Designing a helical minibinder for a GYD domain-containing protein

The binder covers a patch of beta sheet and neighboring loops on its target, a GYD domain-containing protein. This surface mixes hydrophobic side chains with polar and charged ones. The 88-residue minibinder lays its third helix across the sheet, while its first helix runs mainly beside the loops. All structures here are computed, and every change in binding is a prediction rather than a measurement.

Target sequence: MSTQHTYRVIVRGTFDGLSPESRERLLAEVDAHGLTAMQFTTEGSLAYDRTLKHFSYRLVVVSDAADGEEMAAALAEDRVETALAGLGHGHGPLKSTVTDMDTMKINRRR

Starting binder sequence: NEEEEEEKEELRREVDELAEELLEEMAEADRLFESGKISLEEFERRLKKIEKELAKYEKKAKSLVYENAISAIDFLMFIAEDLLEEAQ

Predicted structure:
Amino acid sequence: MSTQHTYRVIVRGTFDGLSPESRERLLAEVDAHGLTAMQFTTEGSLAYDRTLKHFSYRLVVVSDAADGEEMAAALAEDRVETALAGLGHGHGPLKSTVTDMDTMKINRRR
Amino acid sequence: NEEEEEEKEELRREVDELAEELLEEMAEADRLFESGKISLEEFERRLKKIEKELAKYEKKAKSLVYENAISAIDFLMFIAEDLLEEAQ
């Protein structure tokens, strides 16, 4: 067993090709997916607004430190793709930001 | 600890109100740009001004280590950056 690191991953994207059924479900649930209610969880916390254009997912990924942040991002994006596909929500390309919680510095960094 | 939680709750309410206002501002700028009513330069000016405001709140949220506010601000920044990228 190698050294595991905990990563916080923000996965962002746009909804694409949403069916009327997907739009109806997203709008019905929008109040539960508010921007300030989002937390980093292993299941992922989905946030969006009534425009149904942009979304953000917050995830916790635990993975092998030797595989680095690129692996954490890939795992998180795969989870997001799986979650959105399971809900029937089409999406465009994903972008992610990874923070390694085991090496994170307190000072601000770019 | 109780003081920190009160500061976080106050920041949460500020960010909620700000988020609603900025989402409307970005949507309006996008509509005006898409319809040709404002130039690319004016569109960029508006979105970059929003980014500067968000950066102020980002500093507050990070100083409190308040993940909910950090996440919300990150999302608003993403929208602004995506709209700027699409306009290019």

Each design makes replacements in the parent sequence, meaning the best binder so far, and is compared with it.

Q: What does A72L/I79S/E86D do in the binder's third helix?

A: The calculation disfavors it. Ala72 touches target Leu35 and Thr36, whereas the larger leucine keeps only Leu35. Ser79 hydrogen bonds to target His54 but offers less nonpolar surface than isoleucine, and the shorter Asp86 loses the salt bridge to target Lys53. Any of these could contribute.

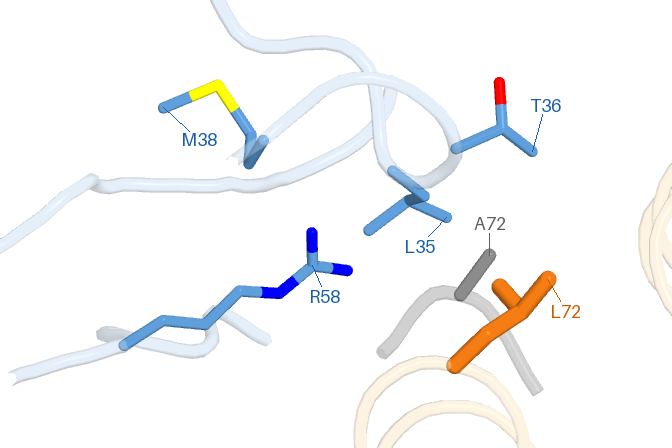
A72L near target Leu35, Thr36 and Met38, with the old side chain gray, the new one orange and target residues blue. Dashes in these pictures mark polar contacts in a single prediction; the text goes by what most predictions agree on, which may be fewer bonds.

Q: How does E41K/N68R/D82S fare?

A: It is disfavored. Position 41, in the second helix, has no lasting target contact either way, and Arg68 keeps asparagine's hydrogen bond to the backbone of target Thr36. Ser82 loses aspartate's hydrogen bond to target His54, a plausible cost, although binder Val15 and Asp16 also loosen their hold on Thr36.

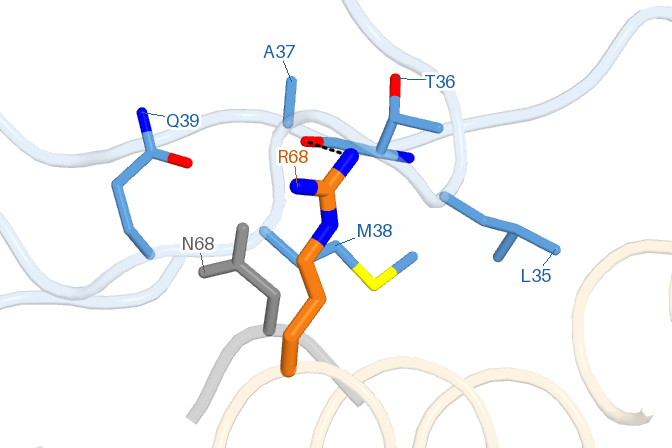
N68R beside target Thr36, Ala37 and Met38.

Q: What about E21K/D82S?

A: This pair is strongly disfavored, and the binder cannot be placed reliably on the target. Glu21, in the first helix, has no steady target partner in the parent sequence. Both designs containing D82S fare poorly, but neither isolates it.

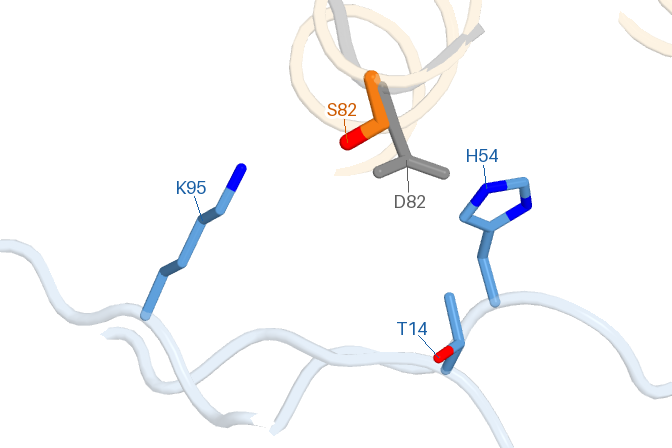
D82S laid onto the earlier design's pose, near target Thr14, His54 and Lys95.

Q: Does A19N, in the first helix, make a difference?

A: The calculation is essentially indifferent. Ala19 only grazes target Leu35, and asparagine finds no lasting partner. Binder contacts lost at target Thr36 may be offset by gains at Met38 and Arg58. The starting sequence remains the parent.

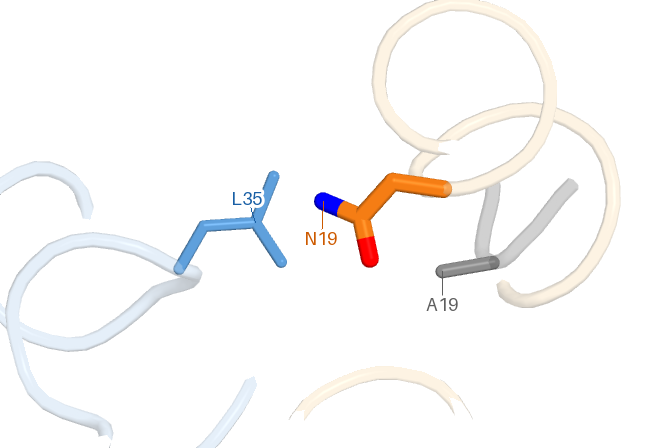
A19N beside target Leu35.

Q: What happens with N68T/S71F in the third helix?

A: It is favored and becomes the parent sequence. Thr68 rests against target Thr36 instead of hydrogen bonding to its backbone. Phe71 trades serine's side-chain hydrogen bond to target Arg58 for a backbone one, and lies against that arginine and target Phe40. This design alone cannot divide the credit.

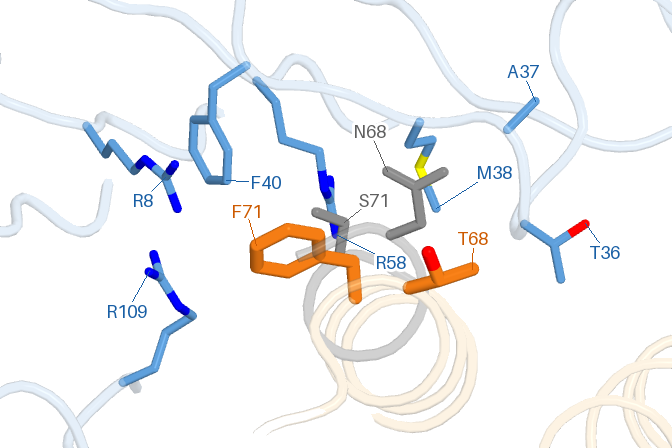
N68T and S71F with target Thr36, Met38, Phe40 and Arg58.

Q: What if F71S puts the serine back?

A: The calculation favors this, making it the new parent sequence. Ser71 gives up target Phe40 but touches Met38 and hydrogen bonds to Arg58 through both side chain and backbone, so a polar group seems to suit the site. Only N68T now differs from the start, which shows that it helps by itself.

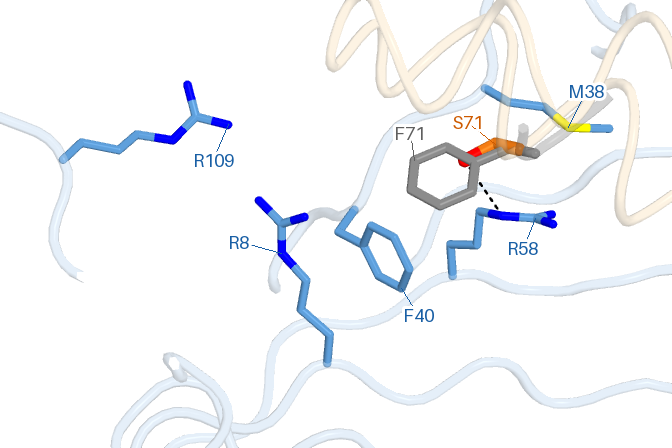
F71S among target Met38, Phe40 and Arg58.

Q: How does E20Y fare in the first helix?

A: It is disfavored. Neither glutamate nor tyrosine steadily touches the target here, so the contacts do not explain the result.

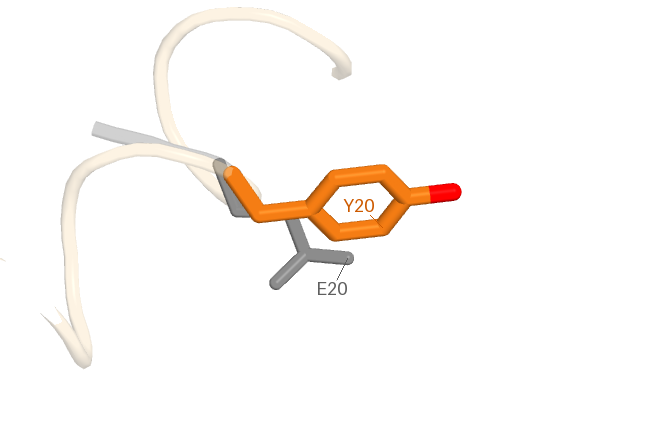
E20Y, with no target residue close enough to draw.

Q: What comes of I70L/I79K in the third helix?

A: The calculation strongly disfavors it. Position 70 stays out of the interface. Lys79 still touches target His54, adding hydrogen bonds to it and Thr51 and a salt bridge to Asp49, but binder Asp30 loses its bridge to target Lys53. Partly burying a charge where isoleucine sat may cost more than the new bonds repay.

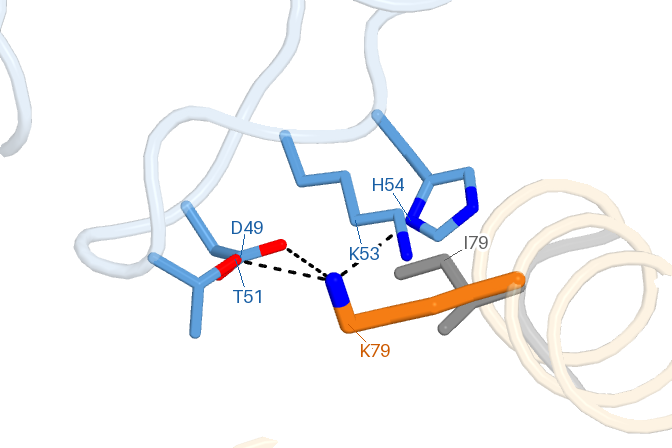
I79K with target Asp49, Thr51, Lys53 and His54.

Q: What is the effect of S71E?

A: It is neither favored nor disfavored, so serine stays. Glutamate replaces the side-chain hydrogen bond to target Arg58 with a salt bridge and also reaches target Phe40. Serine and glutamate both offer the arginine a side-chain oxygen, which phenylalanine cannot, and this may explain their similar standing.

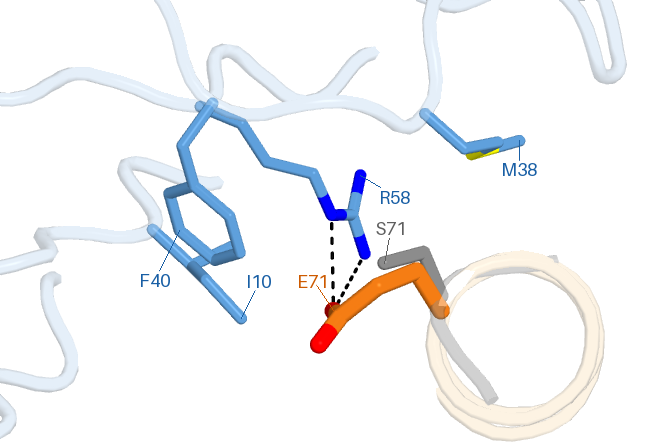
S71E near target Ile10, Met38, Phe40 and Arg58.

Q: How does the calculation treat F75I/D82K?

A: It is strongly disfavored, leaving no dependable model of the complex. In the parent sequence, Phe75 nestles among target Leu35, Met38, Tyr48, His54, Phe55 and Ser56, and Asp82 hydrogen bonds to His54. Isoleucine may underfill the ring's space, while lysine reverses a charge near basic target residues. Either could be responsible.

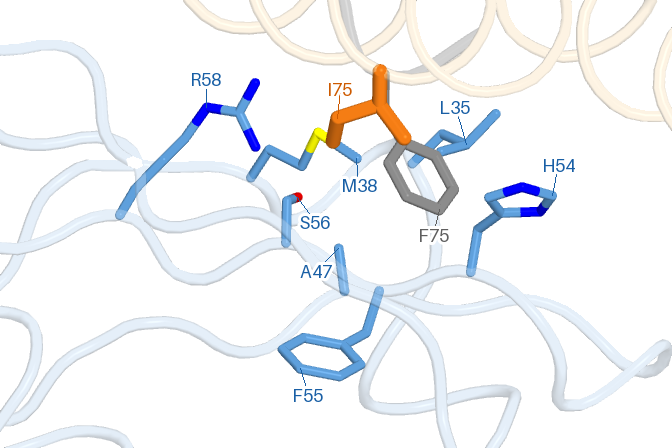
F75I laid onto the earlier design's pose, among target Leu35, Met38, His54, Phe55 and Ser56.

Q: What does A27I do in the first helix?

A: The design is disfavored. Isoleucine settles against target Thr51, which alanine only brushes, and binder Glu24 gains a salt bridge to target Arg50. However, binder Ala72 leaves target Leu35, and binder Asp74 loses its bridge to target Arg58. The added bulk may help one helix at the other's expense.

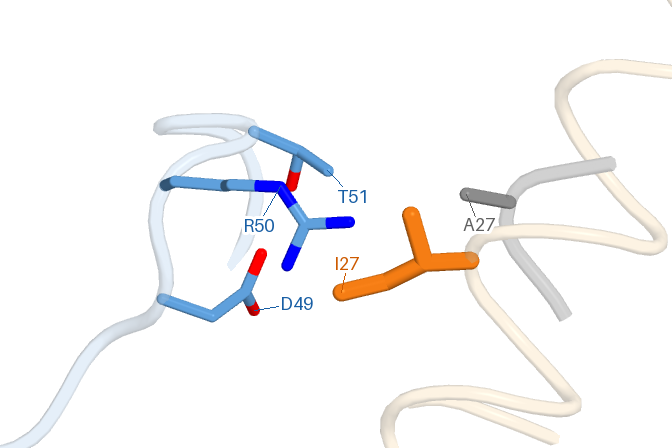
A27I beside target Asp49, Arg50 and Thr51.

Q: What about L18K/L84I, in the first and third helices?

A: The calculation favors the pair, and both replacements enter the parent sequence. Neither position has a steady target contact before or after, yet binder Glu20 and Leu23 now meet target Leu35. The effect may be indirect, perhaps a small shift of the first helix.

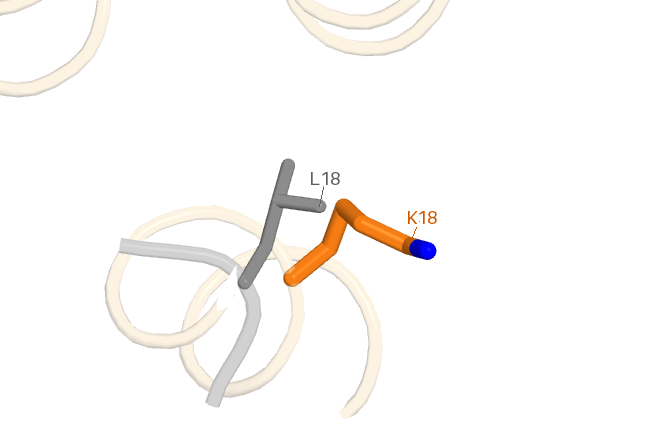
L18K, with no target residue close enough to draw.

Q: What happens when A19N/E20Y/A27I are made together?

A: The combination is favored and becomes the parent sequence. Asn19, like alanine, only skims target Leu35. Tyr20 keeps glutamate's contact with that leucine and adds a hydrogen bond to its backbone, while Ile27 leans on target Arg50 and Thr51. Elsewhere, binder Glu24 pairs with target Arg50, binder Ser71 bonds to the backbone of target Met38, and binder Phe75 reaches target Ala47.

None of these replacements helps alone in earlier parents. They may cooperate, or they may depend on L18K/L84I having brought position 20 within reach of the target.

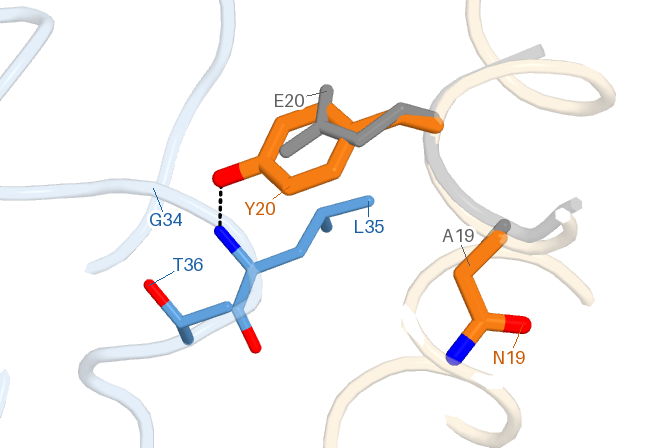
E20Y and A19N beside target Gly34, Leu35 and Thr36.

Q: How does Y20L/F78Q compare?

A: It is disfavored. Leu20 still touches target Leu35 but loses the hydrogen bond. In the third helix, Phe78 covers target Arg12, Gly13 and His54, whereas glutamine retains only Arg12, and binder Asp74 loses its salt bridge to that arginine. A flat ring probably suits the space over glycine, though both replacements may share the cost.

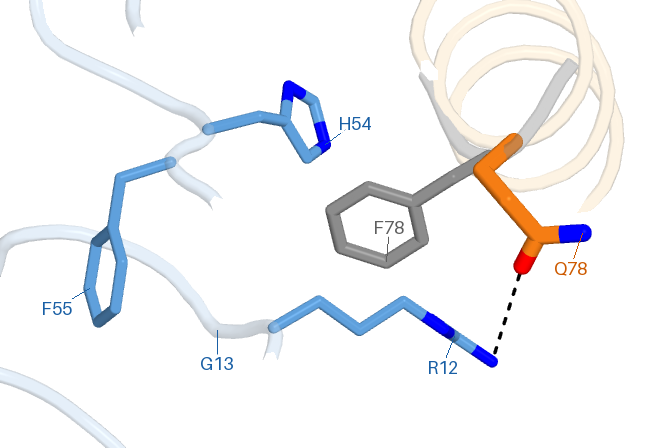
F78Q with target Arg12, Gly13, His54 and Phe55.

Q: What follows from I79L?

A: The calculation disfavors it. Leucine still meets target His54, but binder Phe75 loses target Ala47 and His54, and binder Phe78 loses target Gly13. Since size and hydrophobicity hardly change, isoleucine's branching probably helps seat the neighboring rings.

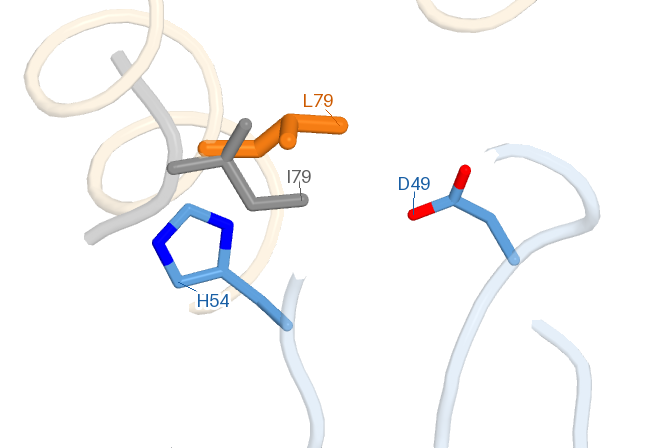
I79L near target Asp49 and His54.

Q: What does D74Y/I79D/E86Y do along the third helix?

A: It is strongly disfavored, and no trustworthy bound arrangement emerges. The design removes Asp74, which bridges to target Arg12 and Arg58, and puts a charge where Ile79 meets target His54. Glu86 scarcely reaches target Lys53, so the first two replacements are likelier causes, though neither is isolated.

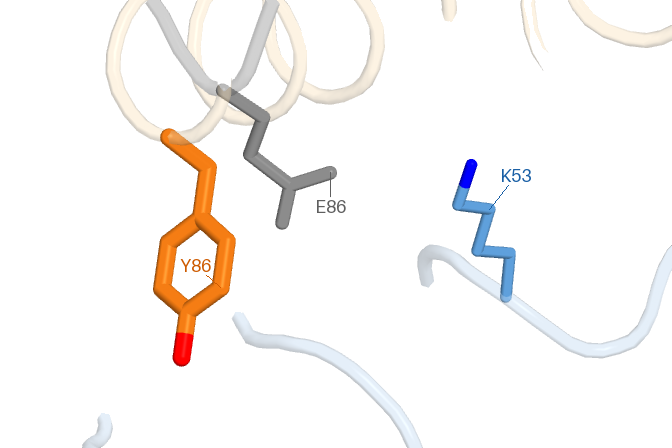
E86Y laid onto the earlier design's pose, near target Lys53.

Q: How does D16Q/L76W fare?

A: The calculation disfavors it by a wide margin. In the first helix, position 16 switches from target Thr36 to Leu35. In the third, position 76 switches from target Leu35 to Met38. Binder Tyr20 loses its hydrogen bond to Leu35, and binder Leu23 loses contact with it. Bulky tryptophan may crowd this loop, but glutamine could also contribute.

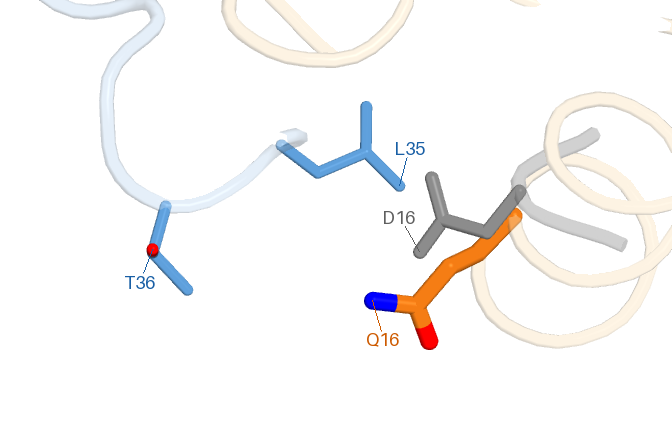
D16Q beside target Leu35 and Thr36.

The best design overall carries L18K/A19N/E20Y/A27I/N68T/L84I and is strongly favored over the start, with a confidently predicted interface.

Its sequence: NEEEEEEKEELRREVDEKNYELLEEMIEADRLFESGKISLEEFERRLKKIEKELAKYEKKAKSLVYETAISAIDFLMFIAEDLIEEAQ

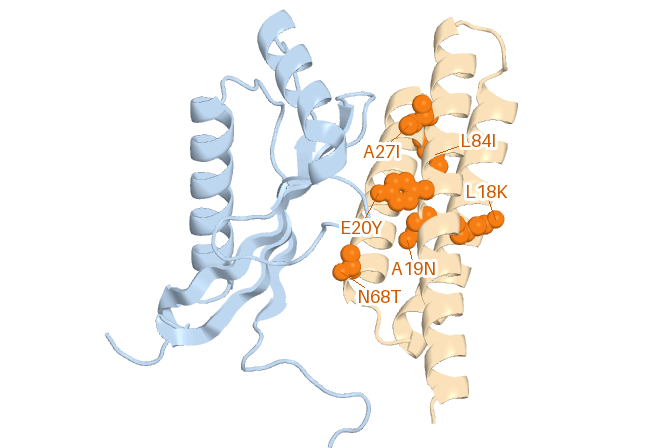
The final complex, with the target pale blue, the binder pale orange and side chains that differ from the start as orange spheres.

The predictions favor a binder with a closely fitted hydrophobic center. Aromatic Phe75 and Phe78 lie on the sheet around target His54, with branched Ile79 beside them, while binder Ala72, Leu76 and Leu23 meet target Leu35. Around this center, acidic side chains answer the target's basic ones: binder Asp74 pairs with Arg12 and Arg58, binder Glu67 with Arg8, binder Glu24 with Arg50, and binder Asp30 with Lys53. Binder Asp82 hydrogen bonds to target His54.

The calculation also favors threonine at binder position 68 and accepts serine or glutamate at 71. Binder Tyr20 and Ile27 extend the interface onto the loops, but are favored only in the design that also carries Asn19, Lys18 and Ile84. The predictions argue against replacing Ile79, even with leucine. On the less direct evidence of combined replacements, they also argue against removing the rings at 75 and 78, removing the acids at 74 and 82, or enlarging the side chains at 72 and 76.